User: What chemical problem does this site on the DUF3575 domain-containing protein from Cytophagia pose?

The target: MKTYLLFLVFCLTSVFEIRSQNDTSVTTKRNAVYVELLGNAGLYSFNYERQIARQRNNYFNLRLGAAYLWWREARTPVFVVEPIYLKGGKNHFLELSISATFFSSRKIFAPEANPPKEIRASFMPRIGYRYQSPNKSLLFRFGVMPIILTQGRFLPMITRWYIPMLGLSLGKQF

The starting minibinder: SFHDYEDAKRKLERALNSAPGSDDAGMDLQDALDDALDAVENGESPDVVREKLEIARRAARKAHFPNKPYVLRILEDI

Predicted complex (target, then binder):
């Protein structure tokens, strides 16, 4: 708990200080923090996102997410890296993305009784919808991940073949 | 009058297409150009449009990109 609080405070403080030092006459909300249920981390995640490029009605954002997965015998931190393409107007956007979700798991067929954990990845294309409030900084995401390409299991229901996954996110821009 | 607004619209769209938005200064320019284009498309008063254009010109001068002289020329011709 203390580690999560310190990390969150550090991230928020760093972003806030950068904005304070920059240009106060032209302020654009290009940063976001949000919580996601299900989605790219499987159960939940805490996320930071920043707009990294814009060309007319096309936006390119980068999401970094984190969670600690606690599911039966699977105890692993989970990290999400998601480049996101957005197309839309001021409040409503189509989302297209592909993410990498990093986690640790044990080899299934290792000869040892307690084999070491290895870092593995899952790759998830995503299509979705985003709402961004014009003046209240509210952010909402809903997405579908129809295919999951994974090097291992971090949820019992995710297989090597195919399980559709949904993601629902709510947060704030700044 | 309508011709002048349509000419400004075309020039702003050309600037938007020519200026990259791949860093903070470029994104500020994209935002400023979009605000100016919205003002033109909504038929805002000439004073409002000129103010938005000046903001876009300052953002274009602050940014660094290969097409900068072309974008600056477009914005000054409005």
């Amino acid at each position: 708990m203390k580690t999560y609080l310190l990390f969150l405070v550090f991230c928020l403080t760093s972003v806030f200080e950068i904005r304070s030092q920059n240009d106060t006459s032209v302020t654009t909300k290009r940063n976001a923090v949000y919580v996601e249920l299900l989605g790219n981390a499987g159960l939940y995640s805490f996320n930071y996102e920043r707009q990294i490029a814009r060309q007319r009605n096309n936006y390119f954002n980068l999401r970094l997410g984190a969670a600690y997965l606690w599911w039966r015998e699977a105890r692993t931190p989970v990290f999400v890296v998601e480049p996101i393409y957005l197309k839309g107007g001021k409040n409503h956007f189509l989302e297209l993305s592909i993410s990498a979700t990093f986690f640790s798991s044990r080899k299934i067929f290792a000869p040892e009784a307690n084999p070491p954990k290895e870092i593995r990845a899952s790759f998830m294309p995503r299509i979705g919808y985003r709402y961004q409030s014009p003046n209240k900084s509210l952010l909402f995401r809903f997405g579908v991940m129809p295919i999951i390409l994974t090097q291992g299991r971090f949820l019992p229901m995710i297989t090597r073949w195919y399980i559709p996954m949904l993601g629902l996110s709510l947060g704030k821009q700044f | 009058s309508f011709h002048d607004y349509e000419d400004a619209k075309r020039k702003l769209e050309r600037a938007l297409n020519s200026a990259p938005g791949s860093d903070d200064a470029g994104m500020d320019l994209q935002d400023a150009l979009d605000d100016a284009l919205d003002a033109v498309e909504n038929g805002e008063s000439p004073d409002v449009v000129r103010e938005k254009l000046e903001i876009a010109r300052r953002a274009a001068r602050k940014a660094h990109f290969p097409n900068k002289p072309y974008v600056l020329r477009i914005l000054e011709d409005i």

Reply: The site spans strands and loops rich in positive charge, including the target's R30, R50, R54, R56 and K90. A binder must accommodate these long, charged side chains alongside nonpolar I52 and A53. All structures and outcomes here, including any effect on binding, are computed predictions rather than measurements.

User: The first trial swaps the binder's D to I at position 24 and M to V at position 27, in helix 2. What happens?

Reply: It ranks worse, so the start remains the working design. D24 forms a salt bridge with the target's R50, while M27 lies against R30, Q51, I52 and A53. The variant cannot be placed reliably, and either the lost charge or the shorter side chain could be responsible.

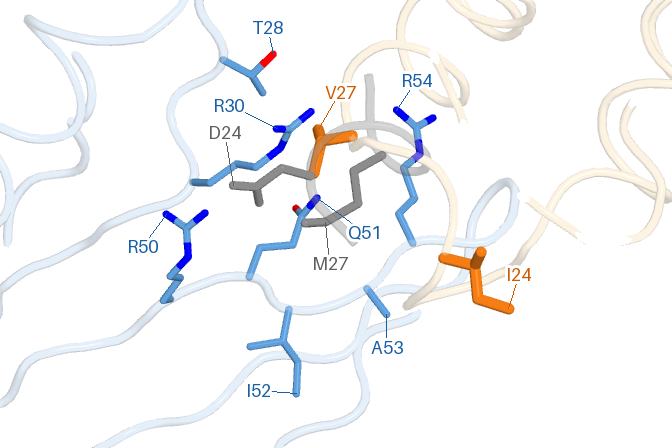
D24I and M27V laid onto the earlier pose near R30, R50 and I52, with old side chains gray, new ones orange and target residues blue. Only one of the repeated predictions is pictured each time, with dashes for its possible hydrogen bonds; only those that persist from model to model count as bonds in the text.

User: What about D to W at position 23, in the loop before helix 2?

Reply: The ranking stays about level, and the swap is dropped. D23 only grazes the target's I52. W23 makes a backbone-to-backbone hydrogen bond with it, to no evident benefit.

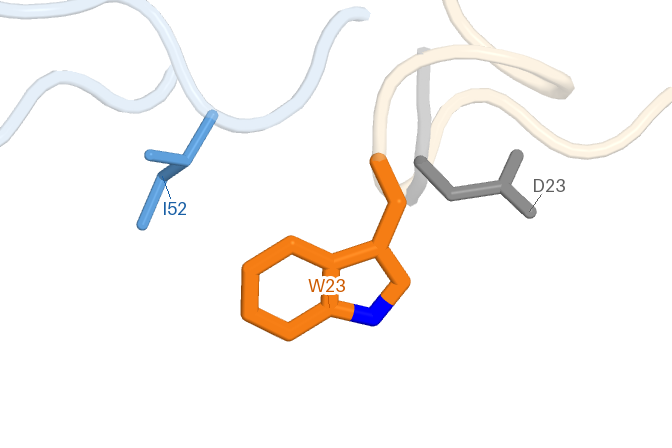
D23W beside the target's I52.

User: And L to M at position 16, in helix 1?

Reply: This ranks better and becomes the working design. Both residues rest against the target's R56, while a backbone hydrogen bond to Q55 shifts from binder position 16 to N17. Flexible methionine may settle more easily here.

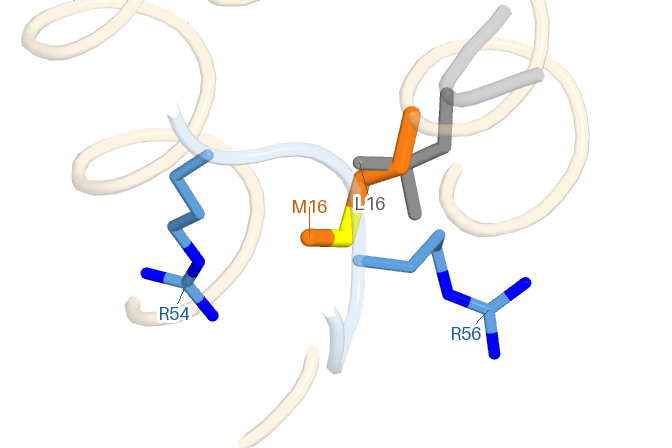
L16M with the target's R54 and R56.

User: How do G to W at position 21 and D to W at position 28 fare?

Reply: They rank far worse and are discarded. In the binder's loop, G21 hydrogen-bonds backbone to backbone with the target's R54, and in helix 2, D28 pairs with R30. No dependable pose emerges; crowding and lost charge are both plausible causes.

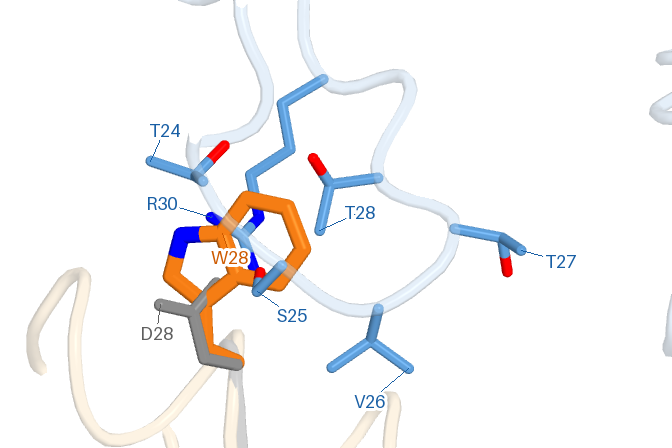
D28W laid onto the earlier pose near the target's T28 and R30.

User: Next, S to T at position 22 in the loop, with G to D at position 26 in helix 2?

Reply: The pair ranks worse and is left behind. S22 only brushes the target's I52 and A53, and G26 has no lasting contact, so the old contacts do not explain it. The new pose is uncertain.

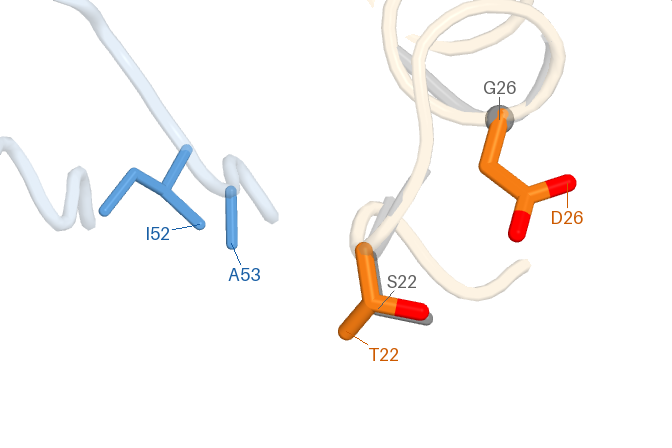
S22T and G26D laid onto the earlier pose near the target's I52 and A53.

User: Further along helix 2, what of D to W at position 35 and D to N at position 38?

Reply: The rank is essentially unchanged, so neither is kept. W35 reaches the target's V26, where D35 had no stable partner. Position 38 trades its salt bridge with K90 for a hydrogen bond, and the binder's D34 loses its own bridge to K90. Gains and losses may cancel, or all may matter little.

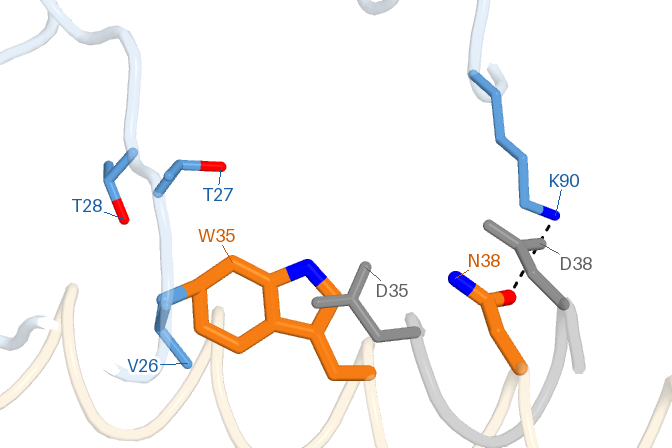
D35W and D38N with the target's V26 and K90.

User: Suppose M goes to F at position 27 and D to G at position 34?

Reply: That ranks far worse, with no trustworthy pose, and the working design stands. A rigid ring replaces the methionine lying across the target's Q51 to A53. Glycine removes D34's salt bridges to R54 and K90 and may loosen the helix. The effects cannot be separated.

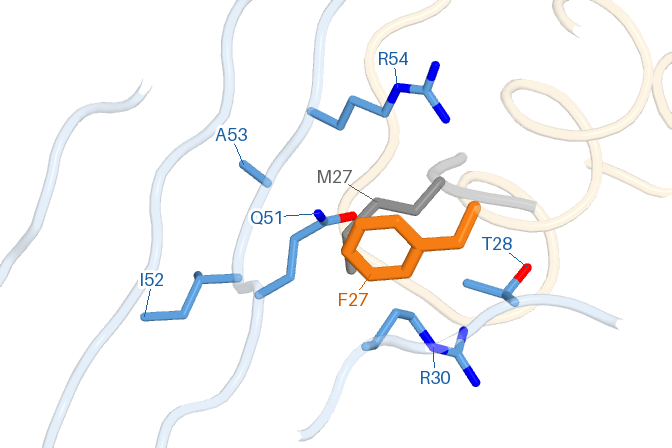
M27F among the target's R30, Q51, I52 and A53.

User: And D to P at position 34, alone?

Reply: It ranks worse and is not adopted. Proline cannot pair with the target's R54 or K90 and tends to disrupt helices. Either could explain it, though the pose is too uncertain to tell.

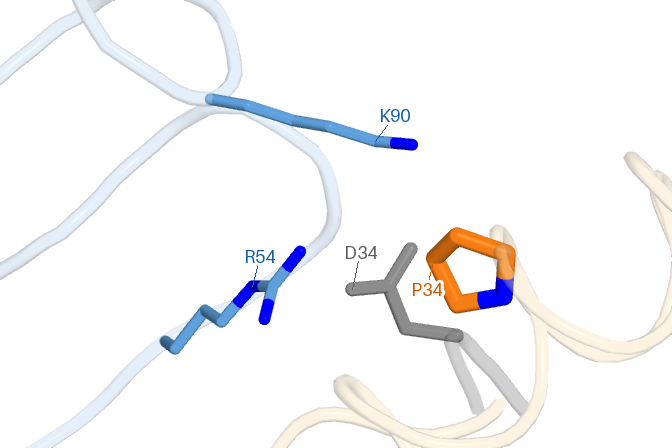
D34P near the target's R54 and K90.

User: What comes of N to D at position 17, in helix 1, with S to I at position 22?

Reply: Together they rank better, and both are carried forward. N17's hydrogen bond to the target's R56 becomes a salt bridge with D17, while I22 skims I52 and A53 as serine did. The charge pair is a plausible reason, but neither swap is tested alone.

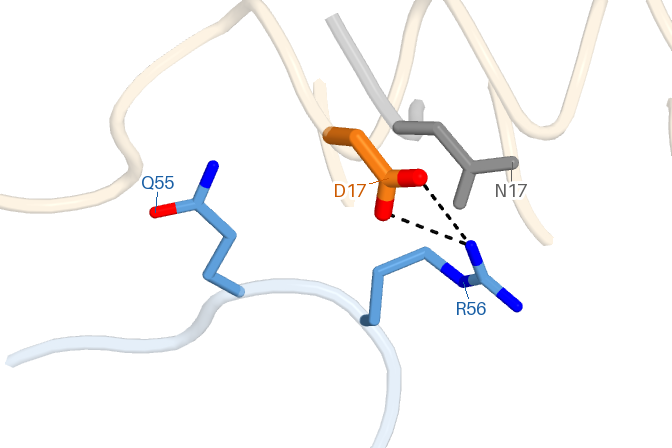
N17D with the target's Q55 and R56.

User: How about D to P at position 28?

Reply: Far worse is how it ranks, so D28 stays. No reliable pose is found. Like tryptophan earlier, proline removes the acid that pairs with the target's R30, and it may also distort helix 2.

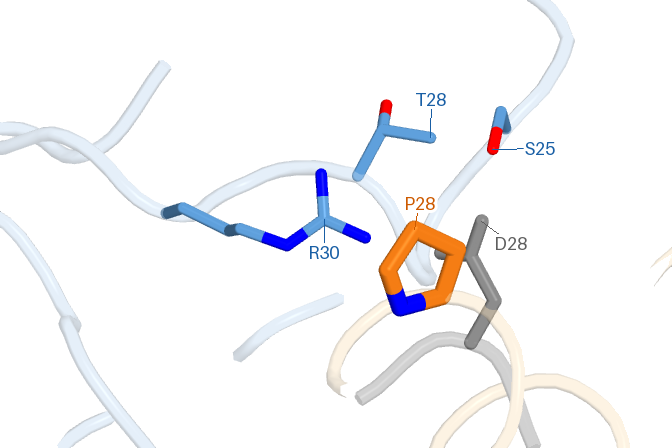
D28P near the target's T28 and R30.

User: Then G to F at position 21, with D to E at position 34?

Reply: This trial ranks far worse and is set aside, its pose unresolved. Glutamate keeps the charge facing the target's R54 but reaches further. Phenylalanine, like tryptophan, may crowd the loop's backbone bond to R54. Neither can be singled out.

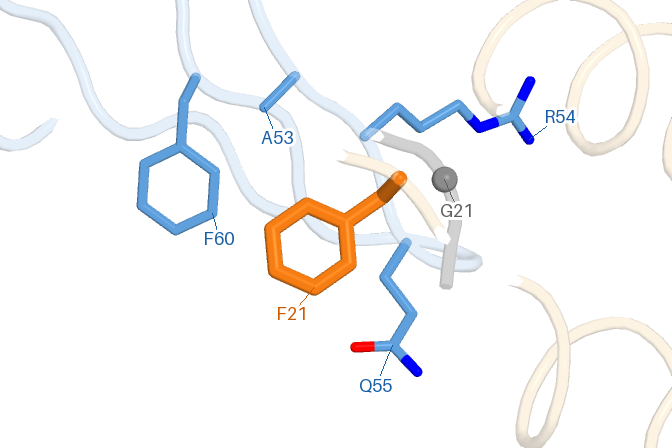
G21F near the target's A53, R54 and Q55.

User: What does D to G at position 23 do?

Reply: It ranks better, joining the working design. D23 has no persistent contact here, whereas G23 bonds backbone to backbone with the target's I52. The binder also gains links from G21 to Q55, D24 to R30 and D31 to T28, while losing backbone bonds from D17 to Q55 and M27 to R30. W23 made the same I52 bond without improving the rank, so glycine's flexibility may be what helps.

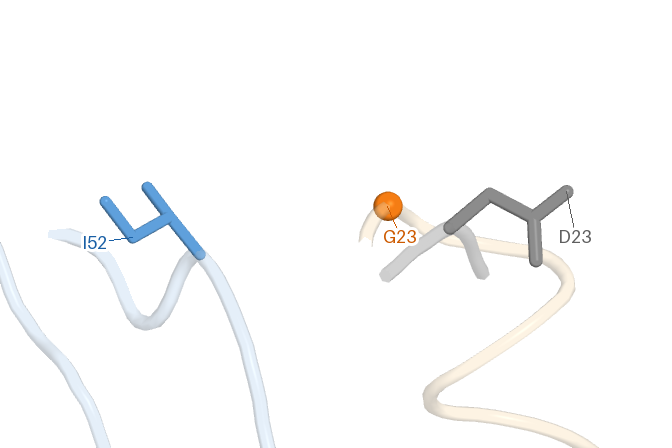
D23G beside the target's I52.

User: And E to R at position 13, in helix 1, with M to L at position 27?

Reply: These rank worse, and neither is retained. E13 rests against the target's R56; R13 does too, bringing like charges together. L27 gains a backbone bond to R30 and touches R54 but leaves I52. The binder also loses G23's bond to I52 and the contacts of G21 and Q30 with Q55. Repulsion, altered fit or both may be at work.

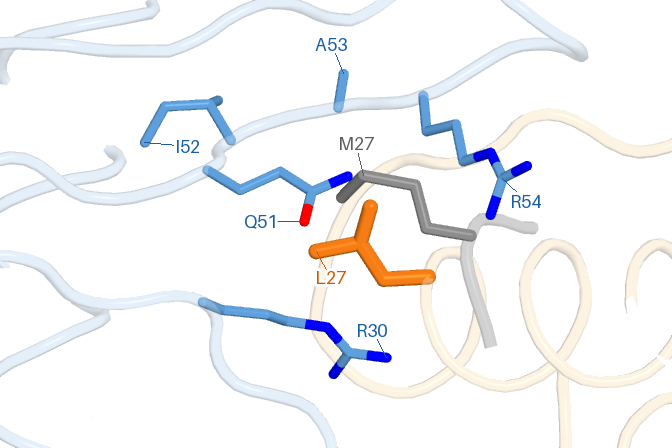
M27L among the target's R30, I52, A53 and R54.

User: What about S to D at position 1 and G to K at position 43, both outside the helices?

Reply: The variant ranks better and takes over as the working design. Neither position touches the target consistently, before or after, so contacts offer no explanation.

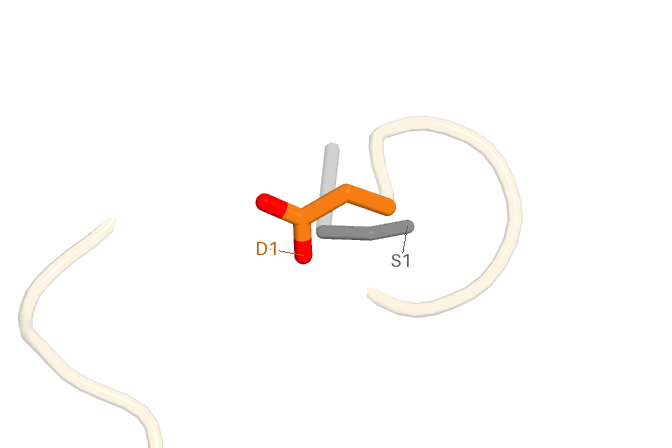
S1D, with no target residue near enough to draw.

User: How does Q to N at position 30, in helix 2, turn out?

Reply: It ranks far worse, so glutamine stays. The binder's Q30 lies along the target's R54 and Q55 and hydrogen-bonds to R56's backbone. N30 keeps that bond and the R54 contact but no longer reaches Q55. A backbone bond to Q55 also shifts from G21 to D17. The extra methylene appears important for the fit.

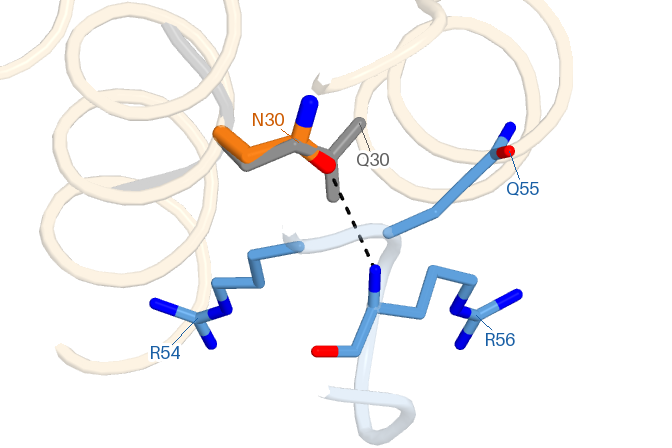
Q30N near the target's R54, Q55 and R56, with the old binder laid onto the new pose.

User: And D to A at position 77, in helix 4?

Reply: It ranks about the same and is not taken up. Neither residue holds any contact with the target.

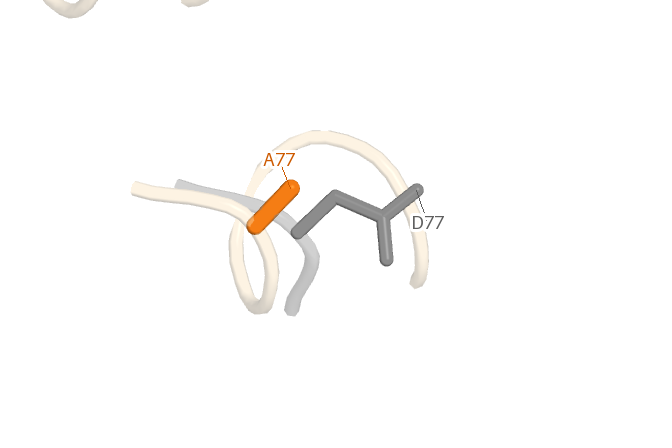
D77A, with no target residue within drawing range.

User: Which design is best overall?

Reply: The one carrying D1, M16, D17, I22, G23 and K43. It ranks far better than the start, with a confidently predicted interface.

Its sequence: DFHDYEDAKRKLERAMDSAPGIGDAGMDLQDALDDALDAVENKESPDVVREKLEIARRAARKAHFPNKPYVLRILEDI

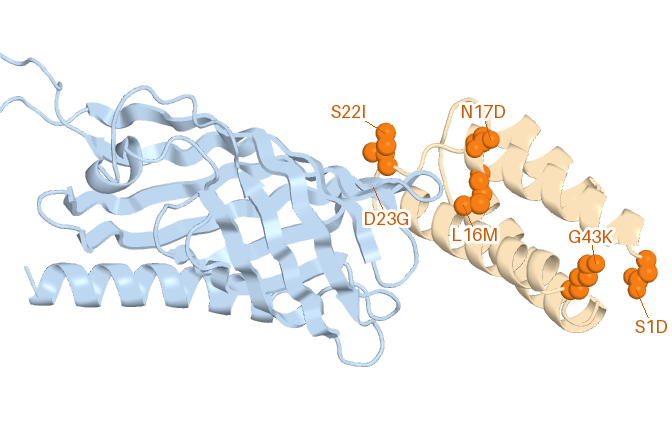
The final complex, with the target pale blue, the binder pale orange and side chains that differ from the start as orange spheres.

User: So what does this target want from a binder?

Reply: The predictions favor acids facing its arginines: the binder's D24 with R30 and R50, D28 with R30, D31 with R30 and R54, D34 with R54, and D17 with R56. They favor M16 against R56 and glutamine's reach at position 30. Glycines at 21 and 23 let the loop lie along the target's strand, bonding to the backbone of R54 and I52. M27 covers Q51 to A53, and every variant replacing it ranks lower, though each carries a second swap.

The predictions argue against proline at 28 or 34 and against shortening Q30. More tentatively, since these come from paired swaps, they disfavor aromatic bulk at 21 and positive charge at 13.